Residue replacements in a minibinder against a bacterial Rrf2 family transcriptional regulator

The target is a bacterial Rrf2 family transcriptional regulator.

Target sequence: MLKISEAASLALHTMVLLAGEPDRQLSAREIAAELKVSEAHLAKVLQRLARYRLVNSVRGPKGGFSLNRSYSEVSLLDIYEAIEGPMVDRHCFRTTRVCSANSCIFGGLLIDVNRQIKDYLAAKKLPELAGYVGSAQWVSAGK

Starting minibinder sequence: HLTEEEKFELGWEYLIFLLEYFPLAYKAKYGKKPDFHLNPPDIDNEIIGLYVKTDKGEEEYELTYDFLRRLLERYKRENQ

Modelled complex:
């Protein structure tokens, strides 16, 4: 079963939030306020995103984080894997296999579900999701 | 002499430290909460930009890794 940790969820929402504001730099404070998390927790996630060059740092009084200019090719899977590492095909709910290799009480269900999730995440590119996260007031009132 | 990995890890460690420390230190000195933000760590130059908004405008500070190392060491000693 795919595990979406709090850190992975936060990373995904952070990237989608930034995609809705591609011409702005958002500070960690602004992002944390929008996603309702502590800045310290978000900073750890931002560290991972920066390590994989999914976000750029901008200095100055209006500085913060923006998307890399090639973000149109960034998939949800890329973001997930920056946090969790490569998505492995897990075929069992348990971390230690107790069923025989040739049979599983779930009949291959977990393999099929994990493949479907991975395919969905890989197919969803970041620009398709612009505006899904964030306050509608960011765009509706001031656009 | 710091490796690139060490510069990256230290910069983010200092950023996380400052997010907790700076509001406390500012309130202790000025009696009110600061209106501020921190830039992401500048790995190549080994600094963190701090911007504090006041009634007279915005004040800009460049906090070096050397300063932050000494500050963090002092903080740890005082809060054993």
């Amino acid at each position: 079963m795919l595990k979406i940790s709090e850190a992975a969820s936060l990373a995904l929402h952070t990237m989608v939030l930034l995609a809705g504001e591609p011409d702005r730099q958002l500070s960690a404070r602004e992002i944390a306020a929008e996603l309702k998390v502590s800045e310290a927790h978000l900073a750890k996630v931002l560290q991972r995103l920066a390590r994989y060059r999914l976000v750029n740092s901008v200095r100055g009084p209006k500085g913060g984080f923006s998307l890399n200019r090639s973000y149109s090719e960034v998939s949800l899977l890329d973001i997930y894997e920056a946090i969790e590492g490569p998505m492995v095909d897990r075929h069992c709910f348990r971390t230690t296999r107790v069923c025989s290799a040739n049979s599983c009480i779930f009949g291959g269900l977990l393999i099929d579900v994990n493949r479907q999730i991975k395919d969905y995440l890989a197919a969803k590119k970041l620009p398709e999701l612009a505006g899904y996260v964030g306050s509608a007031q960011w765009v509706s009132a001031g656009k | 002499h710091l490796t690139e990995e060490e510069k990256f890890e230290l910069g983010w460690e200092y950023l996380i430290f400052l997010l907790e420390y700076f509001p406390l230190a500012y309130k202790a000195k000025y009696g009110k909460k600061p209106d501020f933000h921190l830039n992401p760590p500048d790995i190549d130059n080994e600094i963190i930009g701090l911007y504090v908004k006041t009634d007279k405008g915005e004040e800009e500070y460049e906090l070096t890794y050397d300063f932050l190392r000494r500050l963090l060491e002092r903080y740890k000693r005082e809060n054993q």

Every structure, gain and loss described here is a computational estimate rather than a measurement.

(1) F8Y+P40V ranks lower than the starting sequence, which remains the working design. Binder F8, in helix 1, lies against target Q47, A50 and R51, while the loop residue P40 rests on target S57, G64 and F65. The variant cannot be placed reliably on the target, so its contacts are unknown. Either the added hydroxyl or the loss of proline's backbone constraint could be responsible.

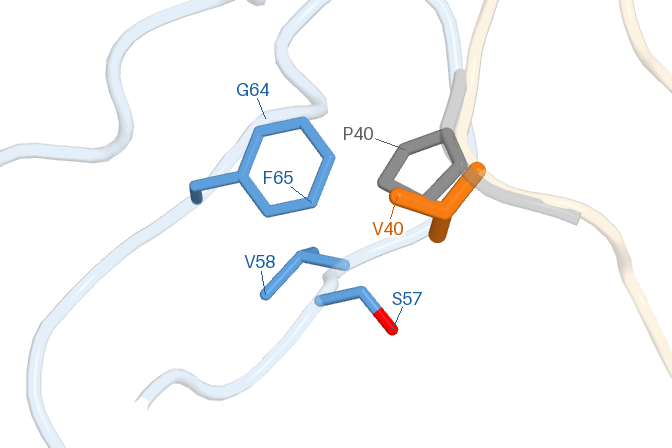
P40V beside target S57, V58, G64 and F65, with the old side chain in gray, the new one in orange and target residues in blue. Dashes in these pictures mark polar contacts in a single prediction; the discussion ignores those that don't recur across predictions.

(2) L19V+H37F gives a predicted loss and is not kept. In the working design, L19 of helix 1 meets target E39, and H37 of strand 1 forms a hydrogen bond with the backbone of target P61. No dependable binding mode emerges for the variant. Valine has a shorter reach and suits a helix less well, and a phenyl ring cannot reproduce histidine's hydrogen bonding, so both replacements may contribute.

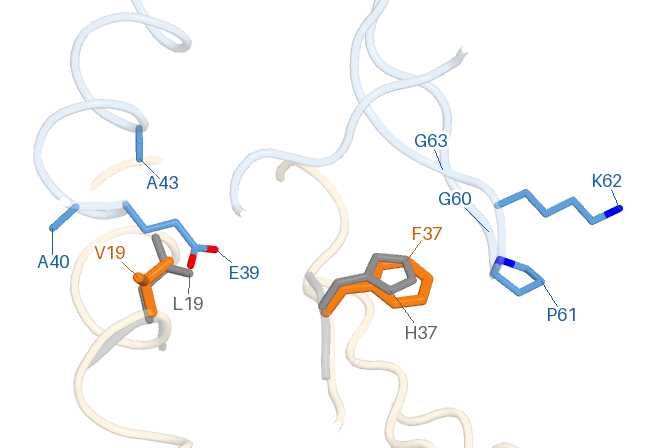
H37F and L19V with nearby target residues, including E39, A43, G60 and P61.

(3) With E13K+L72Y, predicted affinity rises sharply, and the variant becomes the working design. Binder positions 13, in helix 1, and 72, in helix 2, make no persistent contact with the target before or after replacement, so direct contacts do not explain the gain. The charge reversal or the larger aromatic side chain might stabilize the binder's own fold, but neither is tested alone.

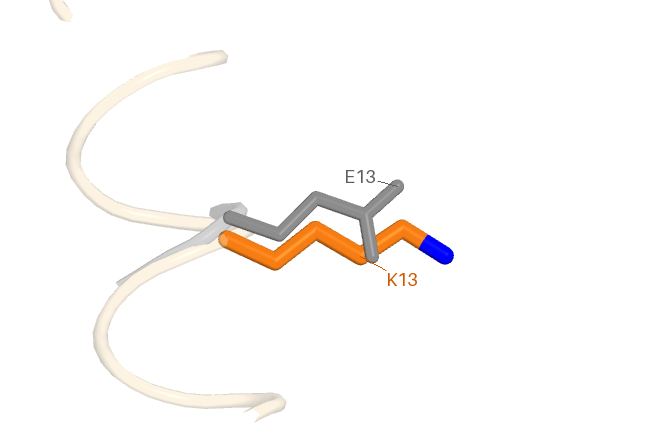
E13K, with no target residue near enough to be drawn.

(4) W12L+P40K ranks far lower than the working design and is discarded. Binder W12 spreads from helix 1 across target A43, L46, Q47, A50 and F65, a largely nonpolar patch that adjoins the site of binder P40. The variant's position on the target is uncertain. Leucine probably covers less of this patch than the indole ring does, while lysine puts a flexible, charged chain in place of a compact ring.

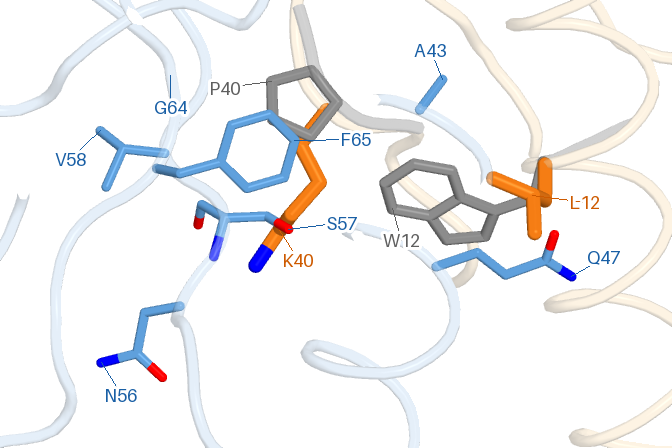
W12L and P40K overlaid on the working design's pose, with target residues including A43, Q47, S57, G64 and F65.

(5) F36D+P40N produces a large predicted loss, leaving the working design unchanged. Binder F36, in strand 1, forms a hydrogen bond to target R29 through its backbone, and binder P40 sits against target S57, G64 and F65. No trustworthy complex is obtained after replacement. Both positions trade a nonpolar ring for a small polar group, which may alter the shape of the strand and the loop that follows it.

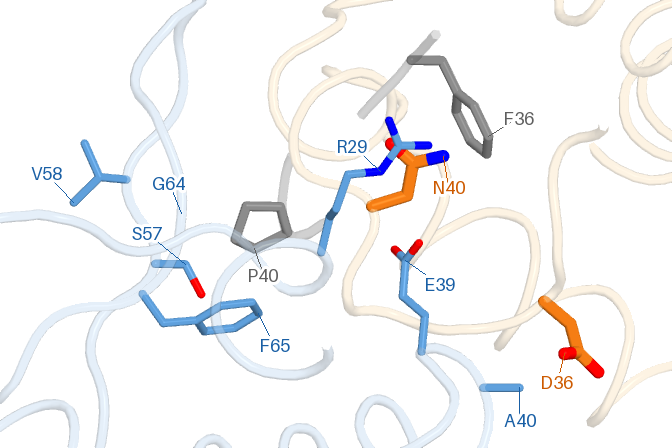
P40N and F36D superposed on the working design's pose, with target residues including R29, E39, S57 and F65.

(6) Predicted affinity falls steeply with F36Q, which is not retained. Glutamine could in principle make the same backbone hydrogen bond to target R29, yet the variant has no well-defined placement. That contact alone therefore does not explain the result. A reasonable inference is that the phenyl ring supports the local structure that presents the binder's backbone to the target.

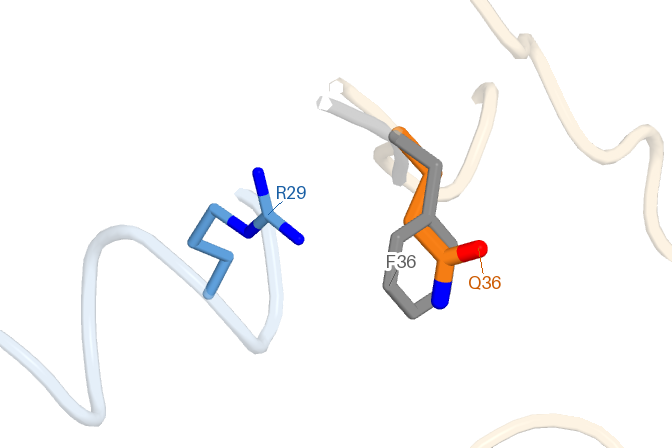
F36Q overlaid on the working design's pose, beside target R29.

(7) F36M+Y51F ranks far lower and is set aside. Binder Y51, in strand 2, lies over the target loop at G60 and P61, while the backbone of binder F36 engages target R29. Neither contact can be assessed in the poorly defined variant complex. Methionine preserves hydrophobicity and phenylalanine preserves the aromatic ring, so the loss suggests a need for something more specific: the ring at 36, the hydroxyl at 51, or both.

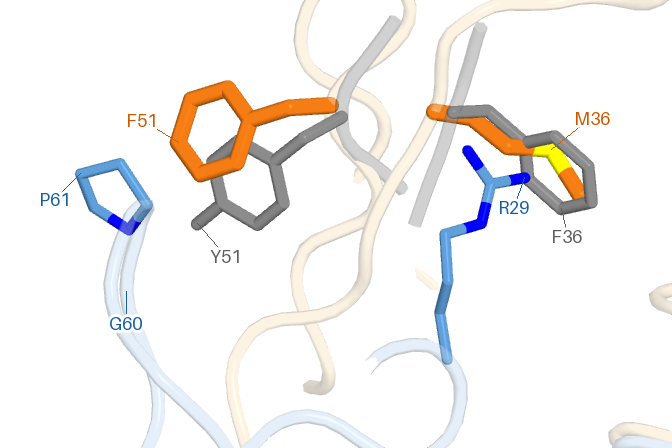
Y51F and F36M placed on the working design's pose, with target R29, G60 and P61.

(8) F8E+N39G brings a large predicted loss and is not carried forward. In the working design, F8 covers target Q47, A50 and R51, and the loop residue N39 touches target R59 and hydrogen-bonds to the backbone of target G60. The variant does not dock convincingly. Although glutamate could pair with target R51, it may be a poor substitute for a broad nonpolar face. This comparison alone cannot separate the two replacements.

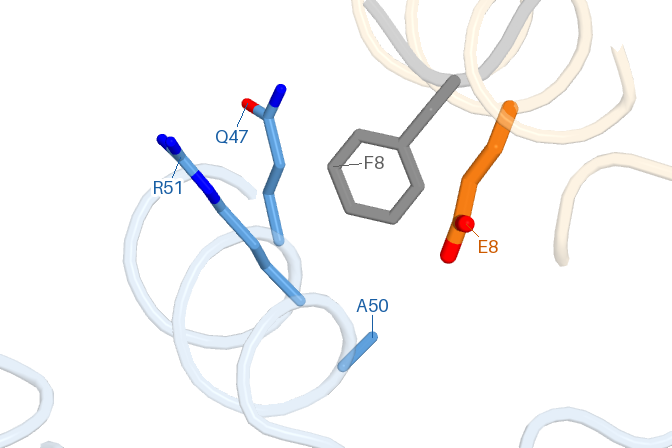
F8E with target Q47, A50 and R51.

(9) For Y51S, predicted affinity falls sharply, and the working design keeps its tyrosine. The ring rests on target G60 and P61, whereas the serine variant yields no reliable arrangement of the two chains. Glycine and proline offer a surface well suited to a flat aromatic group. Serine retains a hydroxyl but is probably too short to cover that surface.

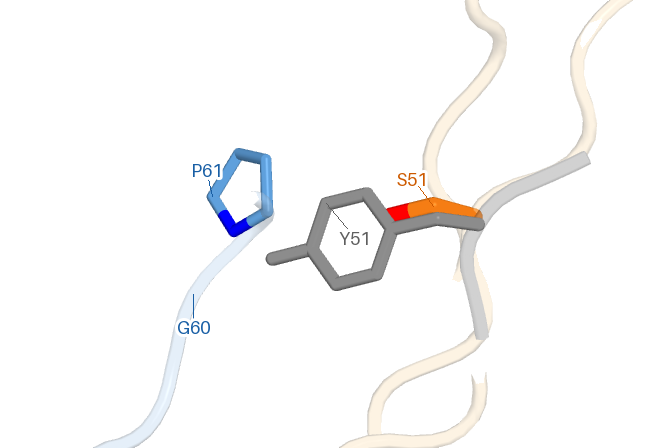
Y51S with target G60 and P61.

(10) I16W+F36K ranks far below the working design and is dropped. Binder I16, in helix 1, fits against target A43 and K44, and binder F36 supplies the backbone bond to target R29. The new contacts cannot be assigned with confidence. Tryptophan may crowd the target helix, but replacing F36 alone already causes a large predicted loss in variant 6, so the effect of I16W remains open.

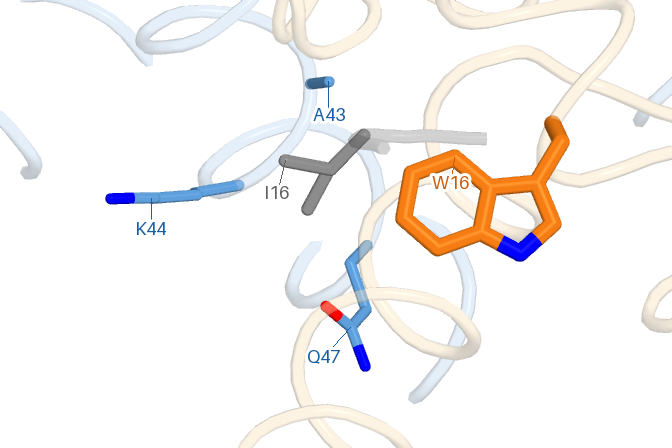
I16W superposed on the working design's pose, with target A43, K44 and Q47.

(11) I16T+P40A results in a large predicted loss and is not adopted. The original binder side chains meet target A43 and K44 (from I16) and target S57, G64 and F65 (from P40), but the variant's interface is unresolved. Both replacements reduce nonpolar surface. Threonine is also less favorable in a helix, and alanine frees the loop backbone, so poorer packing and poorer local structure are both plausible causes.

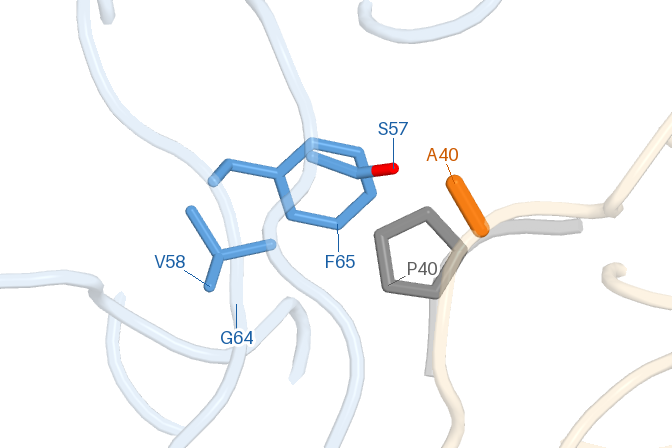
P40A with target S57, V58, G64 and F65.

(12) With E5M, predicted affinity falls far below that of the working design, which stays in place. Binder E5, near the start of helix 1, forms a salt bridge with target R51. Methionine has a similar reach but no charge, and the variant lacks a credible bound orientation. This single replacement suggests that the charge pair matters even though binder E9 is also available to that arginine.

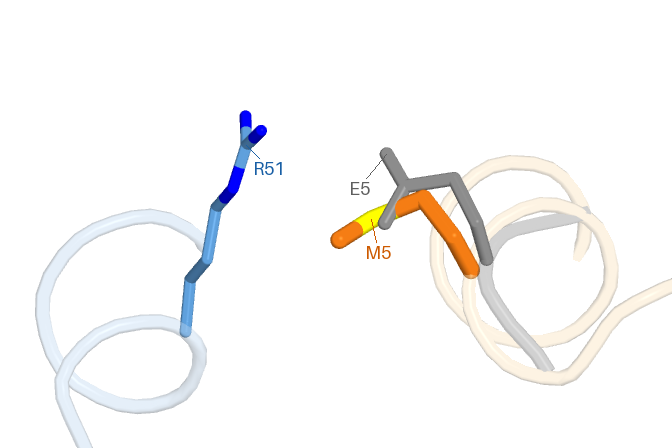
E5M beside target R51.

(13) P40E+Y51F ranks far lower and is rejected. The contacts of binder P40 with target S57, G64 and F65, and of binder Y51 with target G60 and P61, give way to an uncertain complex. Every variant so far that replaces P40 ranks lower, consistent with a need for its rigid ring. Each carries a second replacement, however, and Y51F is also present in variant 7.

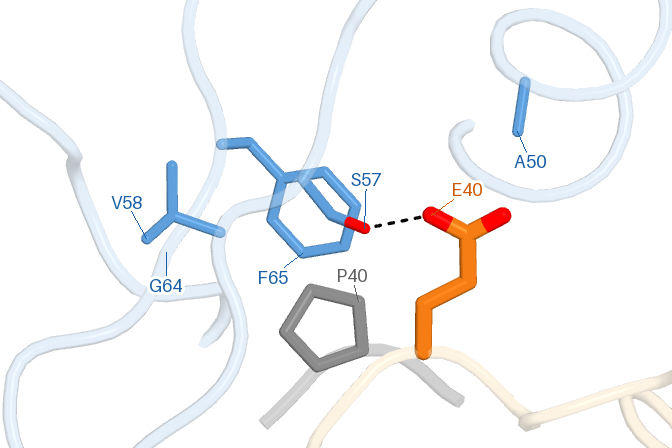
P40E with target A50, S57, V58, G64 and F65.

(14) W12L+D42E shows a large predicted loss and is not kept. Binder W12 spans target A43, L46, Q47, A50 and F65, whereas the loop residue D42 only grazes target R59 in the working design. The variant cannot be positioned with confidence. Because D42E preserves charge and W12L also appears in variant 4, removal of the indole is the likelier cause, though it is not isolated.

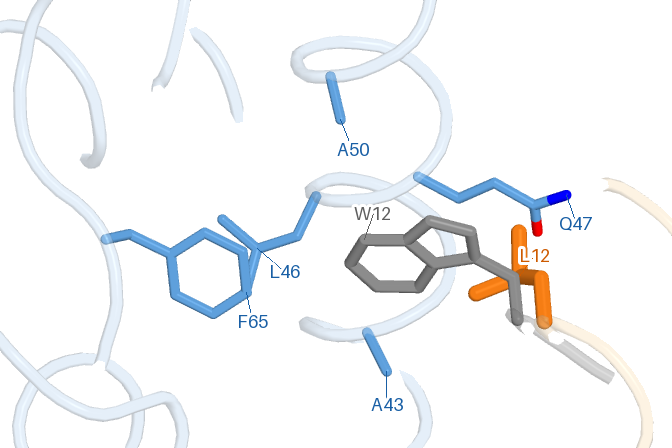
W12L overlaid on the working design's pose, with target A43, L46, Q47, A50 and F65.

(15) N39G gives a predicted gain and joins E13K+L72Y in the working design. Glycine gives up the asparagine's contacts with target R59 and G60 and makes no lasting ones of its own. Elsewhere, binder H37 now leans on target R29, and binder Y51 gains a hydrogen bond to the backbone of target G60. A smaller, more flexible loop residue may let the strands settle against the target. Since variant 8 differs from this one only by F8E, its loss now points to that replacement.

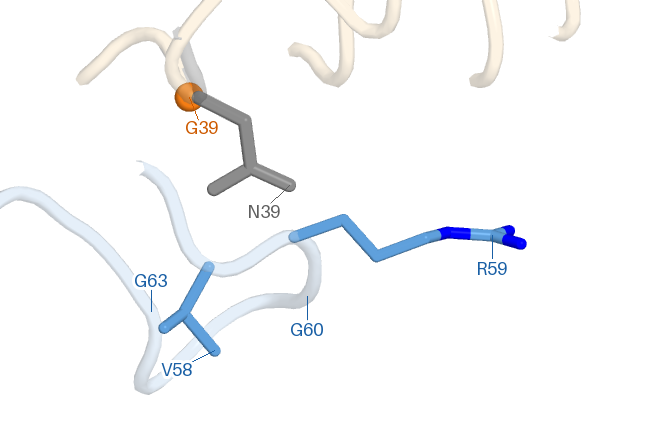
N39G with target V58, R59, G60 and G63.

(16) Predicted affinity falls steeply for F8L+F36E, and neither replacement is retained. In the working design, F8 lies on target Q47, A50 and R51 and the F36 backbone bonds to target R29, but the variant has no dependable binding mode. Leucine may cover the target helix less well than phenylalanine. The loss could equally come from position 36, where every replacement tested accompanies a large predicted loss.

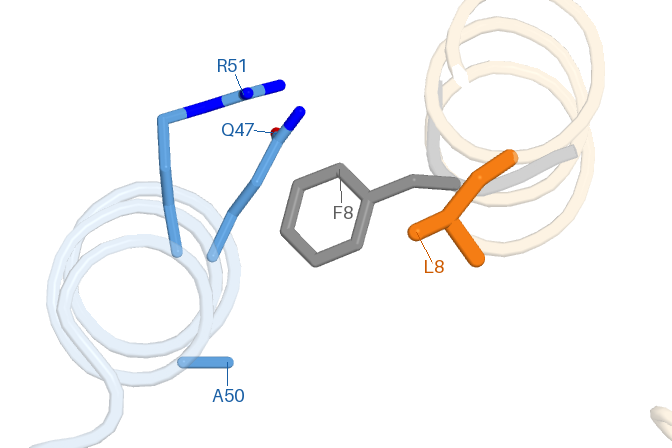
F8L placed on the working design's pose, with target Q47, A50 and R51.

(17) I47M+E60N ranks higher and becomes the working design. In binder strand 2, I47 rests against target R59, which M47 only brushes. In strand 3, the marginal contact of binder E60 with target P61 becomes closer packing by N60, and binder W12 also regains contact with target A50. A shorter, neutral side chain may sit more comfortably beside the proline, but the gain cannot be assigned to either replacement alone.

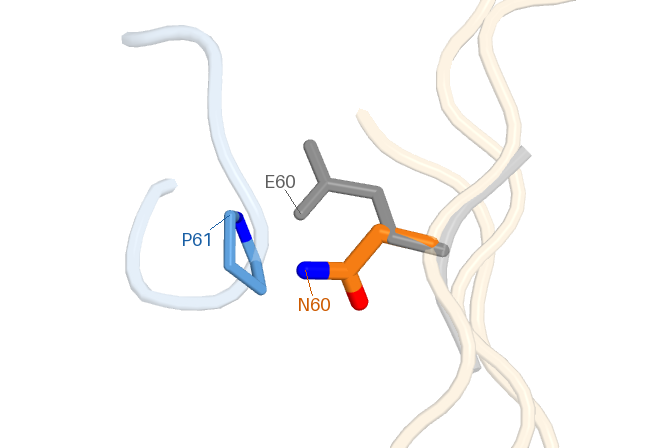
E60N beside target P61.

The best design is variant 17, which carries E13K+N39G+I47M+E60N+L72Y. It ranks far higher than the starting design, and its interface is predicted with confidence.

Final sequence: HLTEEEKFELGWKYLIFLLEYFPLAYKAKYGKKPDFHLGPPDIDNEMIGLYVKTDKGEENYELTYDFLRRLYERYKRENQ

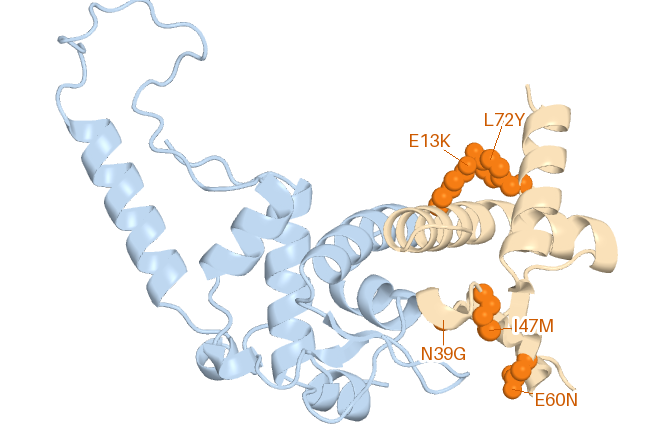
The whole final complex, with the target in pale blue, the binder in pale orange and side chains that differ from the start as orange spheres.

The predictions favor a binder helix that combines aromatic packing with acidic partners for target R51. Binder F8 and W12 cover the target helix around Q47 and A50, with W12 extending to target A43, L46 and F65. Binder E5 and E9 form salt bridges with target R51, and E9 also hydrogen-bonds to target Q47. The aliphatic binder residues I16 and L19 continue this face over target A43 and E39, respectively.

Outside that helix, the modelled interface again matches arginines with acids: binder D35 with target R29, and binder D42 and E62 with target R59. Binder H37 and Y51 offer hydrogen-bonding rings to the target loop at G60 and P61, with the neutral N60 alongside. Phenylalanine is favored at binder position 36 although its contact is through the backbone, proline at 40 fits against target S57, G64 and F65, and glycine is preferred to asparagine at 39. The binder pairs K13 with Y72 and M47 with N60 are also favored, the first without steady target contact.

The clearest changes to avoid, according to these predictions, are removing the charge at binder position 5, putting an acid at 8, and exchanging the aromatic rings at 36 or 51 for smaller polar groups. Shrinking W12 and replacing P40 or I16 also appear unfavorable, although that evidence comes only from paired replacements.